Designing a minibinder against 40S ribosomal protein S12

An arginine stood out at this site on 40S ribosomal protein S12 from Synchytrium, offering a charged tip for hydrogen bonds and a long stem for packing. Around it, helices and loops mixed hydrophobic and charged residues. All structures and binding outcomes here were computed, and none was measured in an experiment.

Target sequence, possibly one domain of the protein: MADEHEEVGEDVVEVAADAPAGPMSVEDALQEVLKKALVHDGLARGLRECVKALDRRQAHLCVLIETCTEKEYVKLVEALCKEHNINLIKYSDAKKLGEWVGLCKIDKEGNARKVVGCSCVVVKDFGEESEAKNILLDYVSNK

Starting binder, 65 residues: WSELELMFVRLMARAAYYLDDKELILVMKYYREKDPKKIRKILRKGMPKDIKKLAEEFLENMERQ

Structure prediction before any mutation:
């Protein structure tokens, strides 16, 4: 009988192709997707911009902070995503989300400073294709 | 979603083209508080006729609840 621990072992792909270094978590994939979209100017951030993007069917993905205290806002976003068949991801850390979507100042060393929390962001354009995008979209499809 | 909730979603989607974040937050607040008079005050300014009609239909439904 095979040892159960060995079967759960990490089967990281070690092929020398242009594969990403090691397996990428869903959170890492989300970060990369948002950063690529930000560089491509493909994000909508904040209440007004996100609602407009969702309504205009310009959104491919929506990220919403699950601890948002505005229940009517959460219902609004959920309803628009459902109506337009838009993938919705709930996340828990408003400050990390804010950093990833550029609600911060970047110093000369490339470090984020003065990060503003973000409750909702919409991806209108993913930018360049990436393994992160594939991982993230697989995750939301299986959810 | 109830009929009223769907009308609210429609109204907010249209209002987002004309109201800023602070005004939209107030509409949501007054919807939660069930205060259509305050919502009507926010929606009086700068709104096209078709959006004002949608708003009145929503507010009438809200008052029946």
């Amino acid at each position: 009988m095979a040892d159960e621990h060995e079967e759960v072992g990490e089967d990281v792909v070690e092929v020398a192709a242009d594969a990403p270094a090691g397996p990428m978590s869903v959170e890492d994939a989300l970060q990369e997707v948002l950063k690529k979209a930000l560089v491509h100017d493909g994000l909508a951030r904040g209440l007004r911009e996100c609602v407009k993007a969702l309504d205009r069917r310009q959104a491919h993905l929506c990220v919403l902070i699950e601890t948002c205290t505005e229940k009517e806002y959460v219902k609004l976003v959920e309803a628009l995503c459902k109506e337009h068949n838009i993938n919705l991801i709930k996340y828990s850390d408003a400050k990390k989300l804010g950093e990833w979507v550029g609600l911060c100042k970047i110093d000369k060393e490339g470090n984020a400073r003065k990060v503003v929390g973000c409750s909702c962001v919409v991806v209108k354009d993913f930018g360049e294709e990436s393994e992160a995008k594939n991982i993230l979209l697989d995750y939301v499809s299986n959810k | 979603w109830s009929e009223l909730e769907l009308m609210f979603v429609r109204l907010m989607a249209r209002a987002a083209y004309y109201l800023d974040d602070k005004e939209l937050i107030l509409v949501m607040k007054y919807y939660r508080e069930k205060d259509p008079k305050k919502i009507r005050k926010i929606l009086r300014k700068g709104m096209p006729k078709d959006i004002k009609k949608l708003a009145e239909e929503f507010l009438e439904n809200m008052e029946r609840q």

The binder's first helix lay along the target's Val51, Asp55, Leu76 and Ala79. The turn after it met target Arg48, and the second helix crossed target Leu47, Glu70, Glu72 and Tyr73. Each variant was built on the running best, and every mutation was in the binder.

1. Together, p.Val9Ala, p.Arg14Glu, p.Leu19Val and p.Asp21Leu likely made a far looser binder than the starting design. No reliable complex emerged. Binder Val9 had covered target Leu76, Ala79 and Leu80, Arg14 had paired with target Asp55, and Leu19's backbone and Asp21 had hydrogen-bonded to target Arg48. Reduced packing, acid facing acid and a lost carboxylate were all plausible costs.

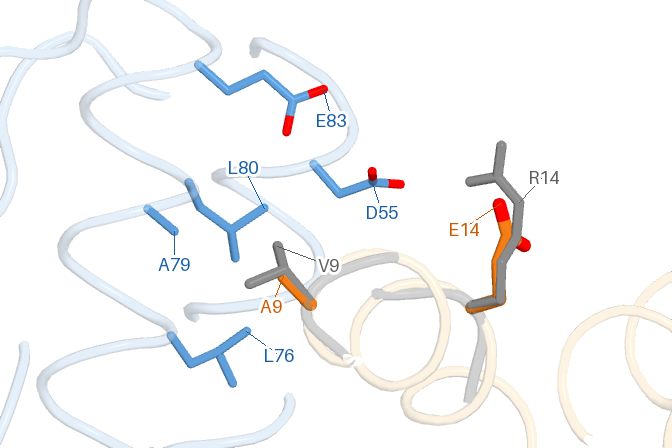
Mutations p.Val9Ala and p.Arg14Glu overlaid on the earlier pose near target Asp55, Leu76 and Ala79, with old side chains gray, new ones orange and target residues blue. Only one of the repeated predictions is pictured each time, with dashes for its possible hydrogen bonds; the text goes by what most predictions agree on, which may be fewer bonds.

2. The binder carrying p.Ala13Thr outperformed the running best in predicted binding. Alanine in the first helix had touched target Asp55, and threonine also reached target Val51, perhaps filling spare room with its short branch. Binder Trp1 meanwhile traded target Glu78 and Lys82 for Lys75. This variant became the running best.

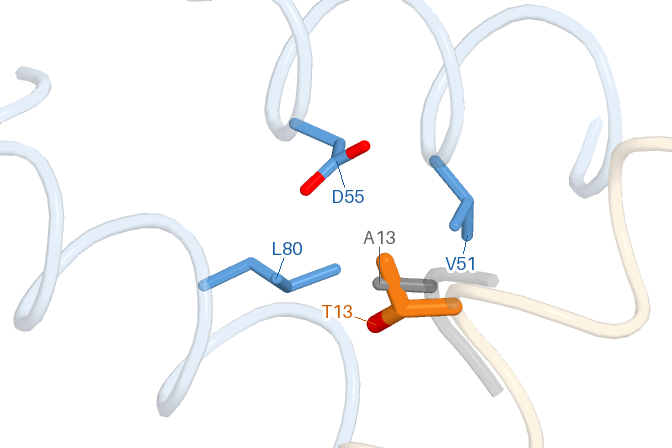
Mutation p.Ala13Thr beside target Val51, Asp55 and Leu80.

3. With p.Trp1Phe, p.Thr13Asn, p.Arg14Lys and p.Arg32Asn, predicted affinity decreased sharply. The binder's placement became uncertain. Its Trp1 had rested on target Lys75 and Ala79, while Arg14 had no stable partner by then. Asparagine lacked both Thr13's methyl group near target Val51 and the charge that paired Arg32 with target Glu72, so either loss could have mattered.

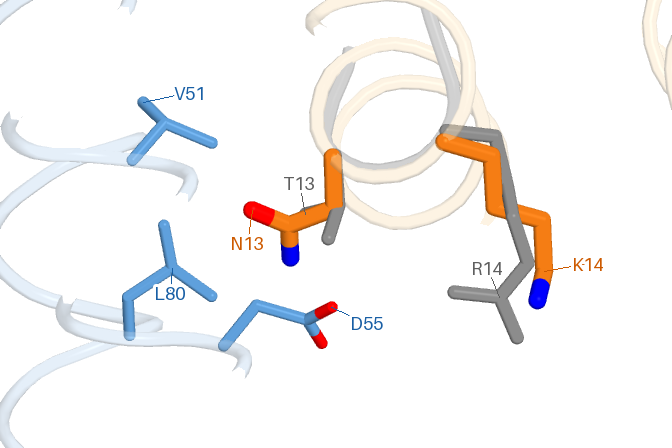
Mutations p.Thr13Asn and p.Arg14Lys overlaid on the earlier pose near target Val51 and Asp55.

4. With the running best as the baseline, p.Val9Ile kept predicted affinity about level. Both side chains packed from the first helix against target Leu76 and Ala79. This hydrophobic patch apparently accepted the extra carbon without rewarding it, and the mutation was not kept.

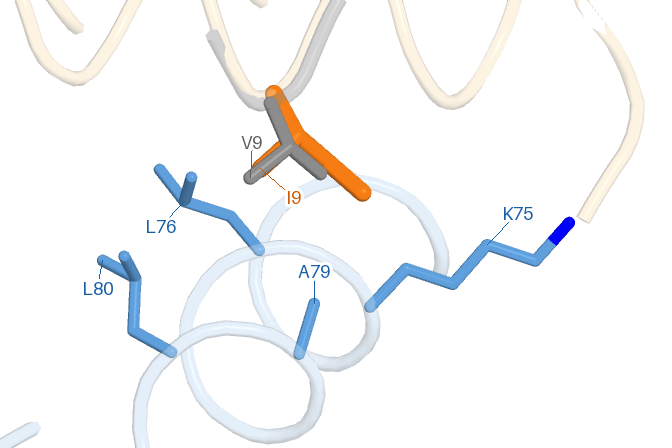
Mutation p.Val9Ile facing target Leu76, Ala79 and Leu80.

5. The p.Asp20Asn mutation likely left the binder neither tighter nor looser. Either residue in this loop only grazed target Arg48, suggesting that the charge contributed little. Binder Tyr17 lost its backbone hydrogen bond to that arginine, and Met28 left target Leu47, without evident cost. The running best stood.

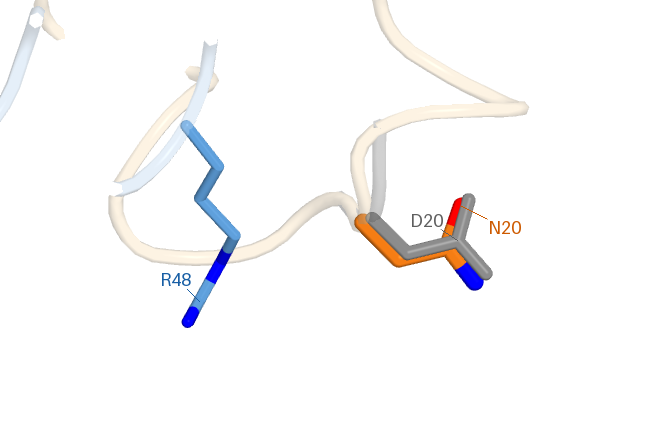
Mutation p.Asp20Asn near target Arg48.

6. A binder carrying p.Ile25Lys, p.Met28Phe, p.Arg32Tyr and p.Glu33Arg fell far short of the running best in predicted binding. No dependable pose was found. In the second helix, Ile25 had brushed target Leu47 and Glu70, Met28 had packed on target Leu47, Glu72 and Tyr73, and Glu33 had no regular partner. Removing Arg32's salt bridge to target Glu72, or putting lysine beside a leucine, may have hurt.

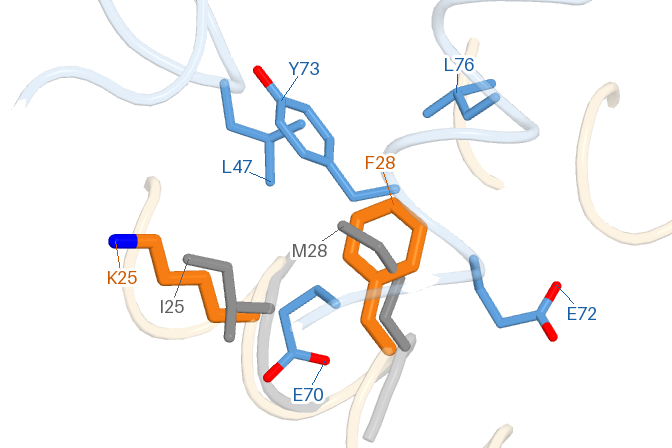
Mutations p.Met28Phe and p.Ile25Lys near target Leu47, Glu70, Glu72 and Tyr73.

7. Predicted affinity increased with p.Val9Ile, p.Ile25Leu, p.Lys41Arg and p.Leu54Met. Binder Leu25 settled against target Leu47, which isoleucine had only skimmed, perhaps because leucine branches farther from the backbone. Ile9 kept valine's partners, Arg41 and Met54 made no lasting target contact, and Trp1 left target Lys75. Leu25 offered a plausible but unisolated explanation, and all four mutations were carried forward.

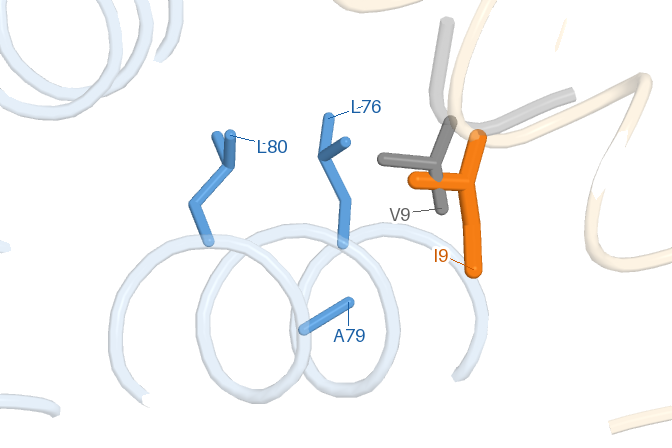
Mutation p.Val9Ile beside target Leu76, Ala79 and Leu80.

8. Against the running best, p.Ala16Asp, p.Asp21Tyr, p.Leu24Lys and p.Arg32Asn greatly lowered predicted affinity. The complex could not be modelled reliably. Binder Ala16 had packed on target Val51, and Leu24 on target Leu47 and Arg48, so charges now replaced nonpolar contacts. The variant also removed the carboxylate that bound the backbone of target Arg48, and the arginine that paired with target Glu70 and Glu72.

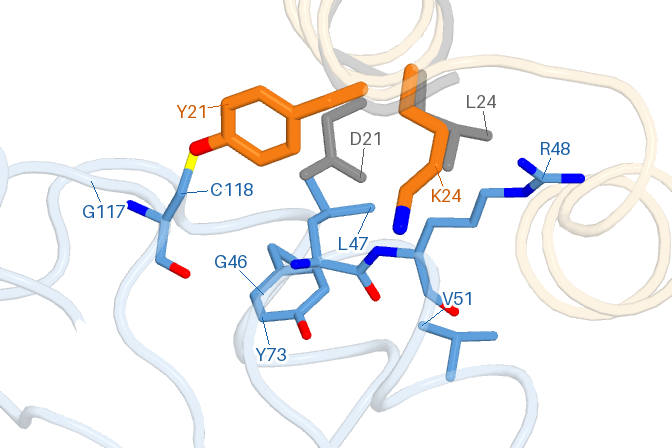
Mutations p.Asp21Tyr and p.Leu24Lys overlaid on the earlier pose near target Gly46, Leu47 and Arg48.

9. Combining p.Thr13Lys, p.Ala16Gln, p.Tyr17Asp and p.Leu24Phe likely made the binder much looser. No trustworthy pose remained. Binder Thr13 and Ala16 had sat against target Asp55 and Val51 respectively, where longer side chains may not have fitted. Tyr17 had packed on target Lys52 and Arg56 and hydrogen-bonded to Asp55, a role aspartate seemed ill suited to fill. Phenylalanine also added bulk near target Leu47.

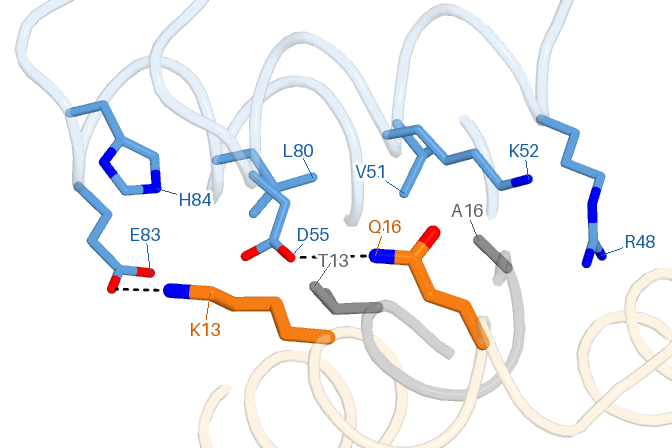
Mutations p.Thr13Lys and p.Ala16Gln near target Val51, Lys52 and Asp55.

10. The binder bearing p.Tyr17Arg, p.Asp21Pro, p.Leu24Ile and p.Arg32Leu badly underperformed the running best in predicted binding. Its position was unresolved. Arginine at 17 might have been repelled by target Lys52 and Arg56, on which tyrosine had packed. Proline could not supply Asp21's hydrogen bond, nor leucine Arg32's salt bridges, while isoleucine reshaped the side chain facing target Leu47.

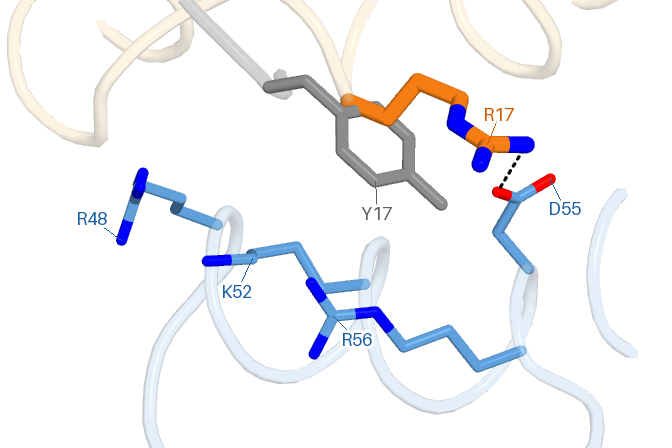
Mutation p.Tyr17Arg among target Arg48, Lys52, Asp55 and Arg56.

11. The p.Glu3Leu variant's predicted affinity was maintained. Neither residue at this first-helix position engaged the target consistently, so the added hydrophobic surface apparently had nothing to bury against. Binder Leu24 lost its contact with target Leu47, and the mutation was not retained.

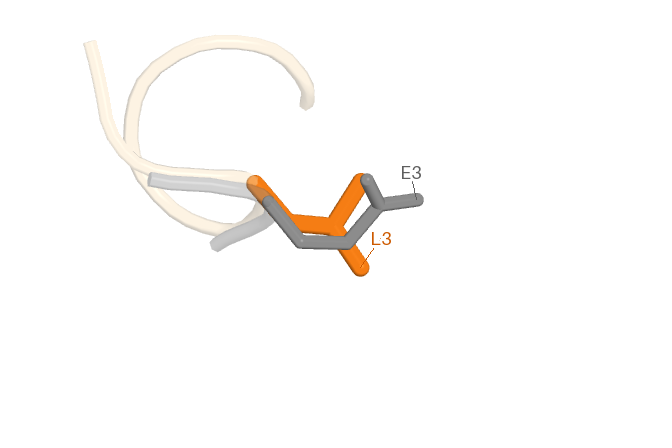
Mutation p.Glu3Leu, with no target residue near enough to draw.

12. Relative to the running best, p.Ala16Tyr, p.Tyr17Phe, p.Tyr18Lys and p.Leu25Ile lowered predicted affinity steeply. No convincing complex formed in the model. A ring in place of binder Ala16 may have crowded target Val51, and phenylalanine lacked the hydroxyl with which Tyr17 could bond to target Asp55. Tyr18 had only grazed target Arg48, while position 25 reverted to a residue that had scarcely reached target Leu47.

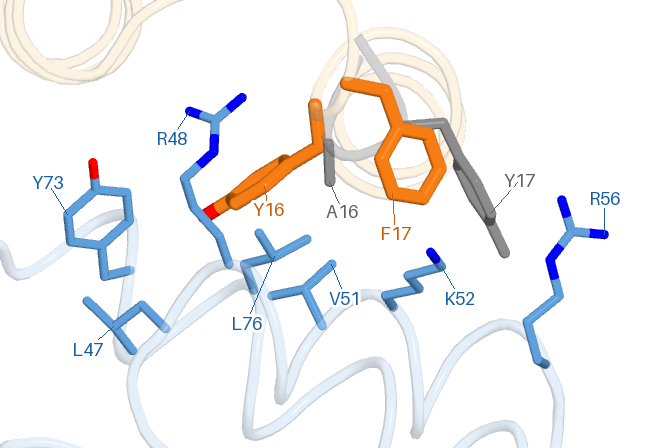
Mutations p.Ala16Tyr and p.Tyr17Phe near target Arg48, Val51, Lys52 and Arg56.

13. The set p.Phe8Tyr, p.Leu19Phe, p.Asp20Asn and p.Leu24Ile likely made the binder neither tighter nor looser. Binder Tyr8 kept phenylalanine's packing on target Glu72 and added a hydrogen bond to its backbone. Phe19 preserved the backbone bond to target Arg48, which needs no particular side chain, and Asn20 remained marginal. Ile24 held target Arg48 but not Leu47, and Arg32 stopped packing on target Glu72. Gains and losses may have cancelled, and none was kept.

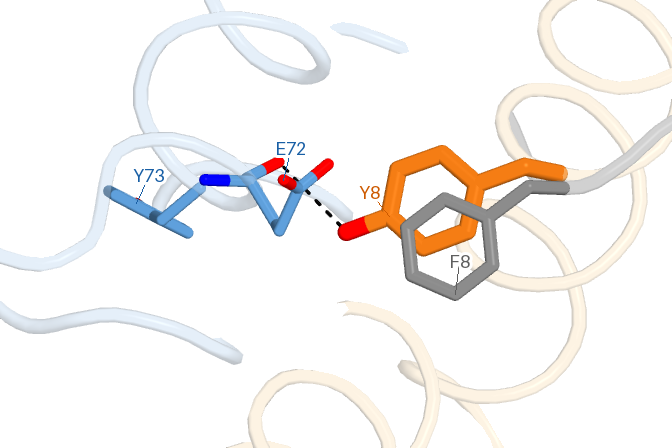
Mutation p.Phe8Tyr beside target Glu72 and Tyr73.

14. A binder carrying p.Met12Thr, p.Tyr18Ile, p.Leu24Tyr and p.Leu25Met matched the running best in predicted binding. Binder Tyr24 still packed on target Leu47 and Arg48, and Met25 on Leu47. Thr12 barely reached target Leu76, which methionine had covered, and Ile18 lost tyrosine's glancing contact. The hydrogen bonds from Tyr17 and Asp21 to target Arg48 disappeared, perhaps offset by new packing on target Lys52, Asp55 and Lys75. The running best stayed.

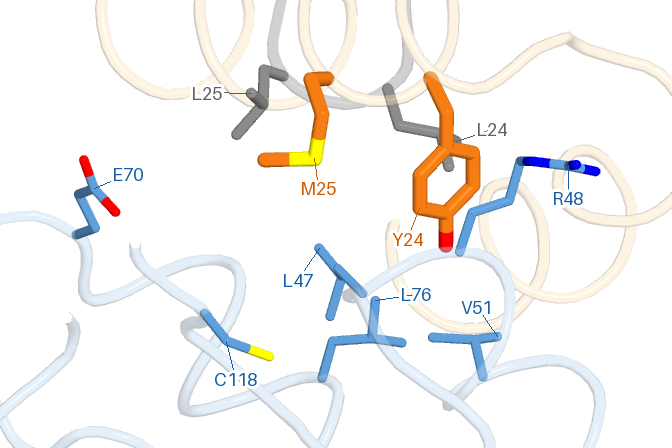
Mutations p.Leu24Tyr and p.Leu25Met near target Leu47, Arg48 and Glu70.

15. With p.Trp1Gln, p.Asp20Asn, p.Met28Phe and p.Ile51Val, predicted affinity increased. Binder Phe28 packed on target Glu72 and Tyr73, a plausible home for a ring, but gave up Leu47. Gln1 abandoned tryptophan's contacts with target Ala79 and Lys82, Asn20 stayed peripheral, and binder Val51 made no steady contact. Glu5 and Tyr17 gained packing on target Lys75 and Asp55 respectively, while Met12 left target Leu76. These contacts did not clearly explain the gain. All four mutations entered the running best.

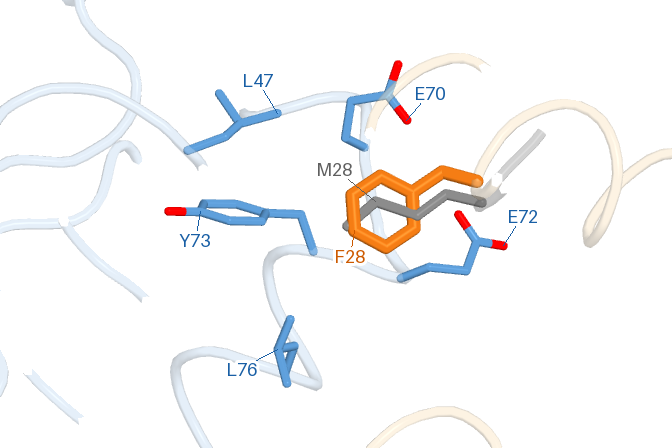
Mutation p.Met28Phe near target Leu47, Glu72 and Tyr73.

16. From that baseline, p.Ile9Arg, p.Ala16Gly, p.Leu24Lys and p.Leu25Phe lowered predicted affinity by a wide margin. The binder had no reliable placement. Charges replaced Ile9, which had faced target Leu76 and Ala79, and Leu24, which had faced target Leu47 and Arg48. Glycine removed the methyl against target Val51 and may have weakened the helix, while phenylalanine may have crowded target Leu47 and Glu70.

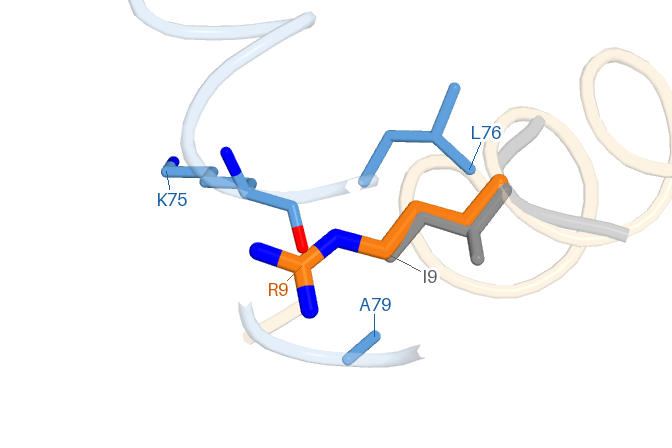
Mutation p.Ile9Arg overlaid on the earlier pose near target Lys75, Leu76 and Ala79.

17. Together, p.Phe8Tyr, p.Ile9Leu, p.Asp21Ser and p.Leu24Val likely made a much looser binder. Binder Ser21 and Val24, perhaps too short, lost their predecessors' hold on target Leu47 and Arg48. Leu9 kept target Leu76 but not Ala79, and Tyr8 only brushed target Glu72. Arg32's salt bridge to that glutamate and Glu5's packing on target Lys75 also went, so the damage was widespread.

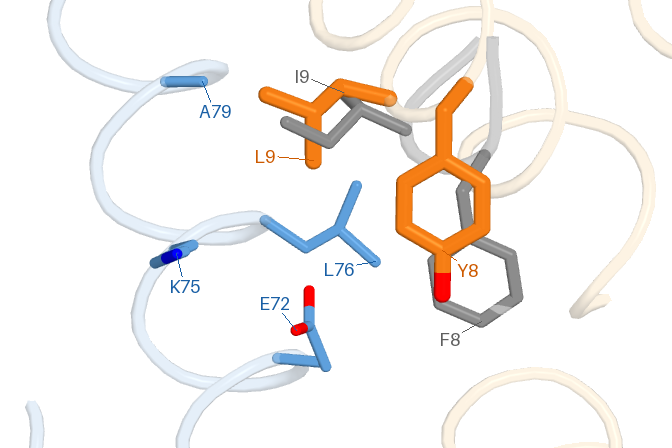
Mutations p.Ile9Leu and p.Phe8Tyr near target Glu72, Leu76 and Ala79.

Variant 15 was the best overall, with a confidently modelled interface and far better predicted binding than the start. It combined p.Trp1Gln, p.Val9Ile, p.Ala13Thr, p.Asp20Asn, p.Ile25Leu, p.Met28Phe, p.Lys41Arg, p.Ile51Val and p.Leu54Met.

Final binder: QSELELMFIRLMTRAAYYLNDKELLLVFKYYREKDPKKIRRILRKGMPKDVKKMAEEFLENMERQ

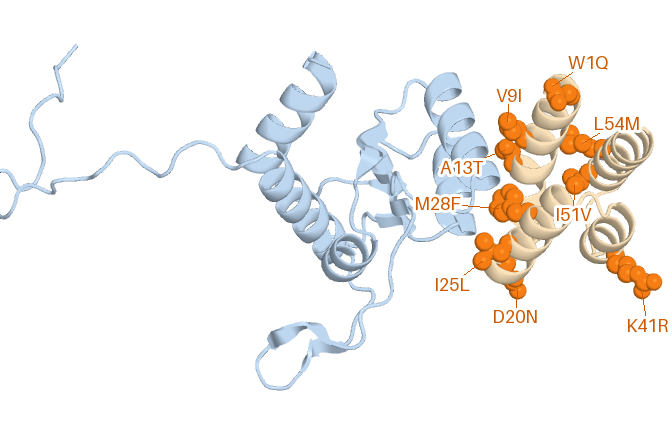
The final complex, with the target pale blue, the binder pale orange and side chains that differ from the start as orange spheres.

Along the binder's first helix, the predictions favored Glu5 opposite target Lys75, valine or isoleucine at 9 against target Leu76 and Ala79, and threonine at 13 beside target Asp55, the only gain traced to one mutation. They also favored little Ala16 against target Val51, and Tyr17 spanning target Lys52, Asp55 and Arg56. Target Arg48 was held by the binder's backbone at 16, 17 and 19, and by Asp21.

In the second helix, the predictions favored sizeable uncharged residues at 24 and 25 over target Leu47, with leucine at both in the best design. That design also set Phe28 against target Glu72 and Tyr73, Phe8 and Tyr31 against Glu72, and Arg32 between target Glu70 and Glu72.

The changes to avoid were charges at binder positions 9, 24 and 25, and replacement of Ala16, Tyr17, Asp21 or Arg32. Every variant with such a change had far worse predicted binding, although each carried several mutations, so the individual costs remained uncertain.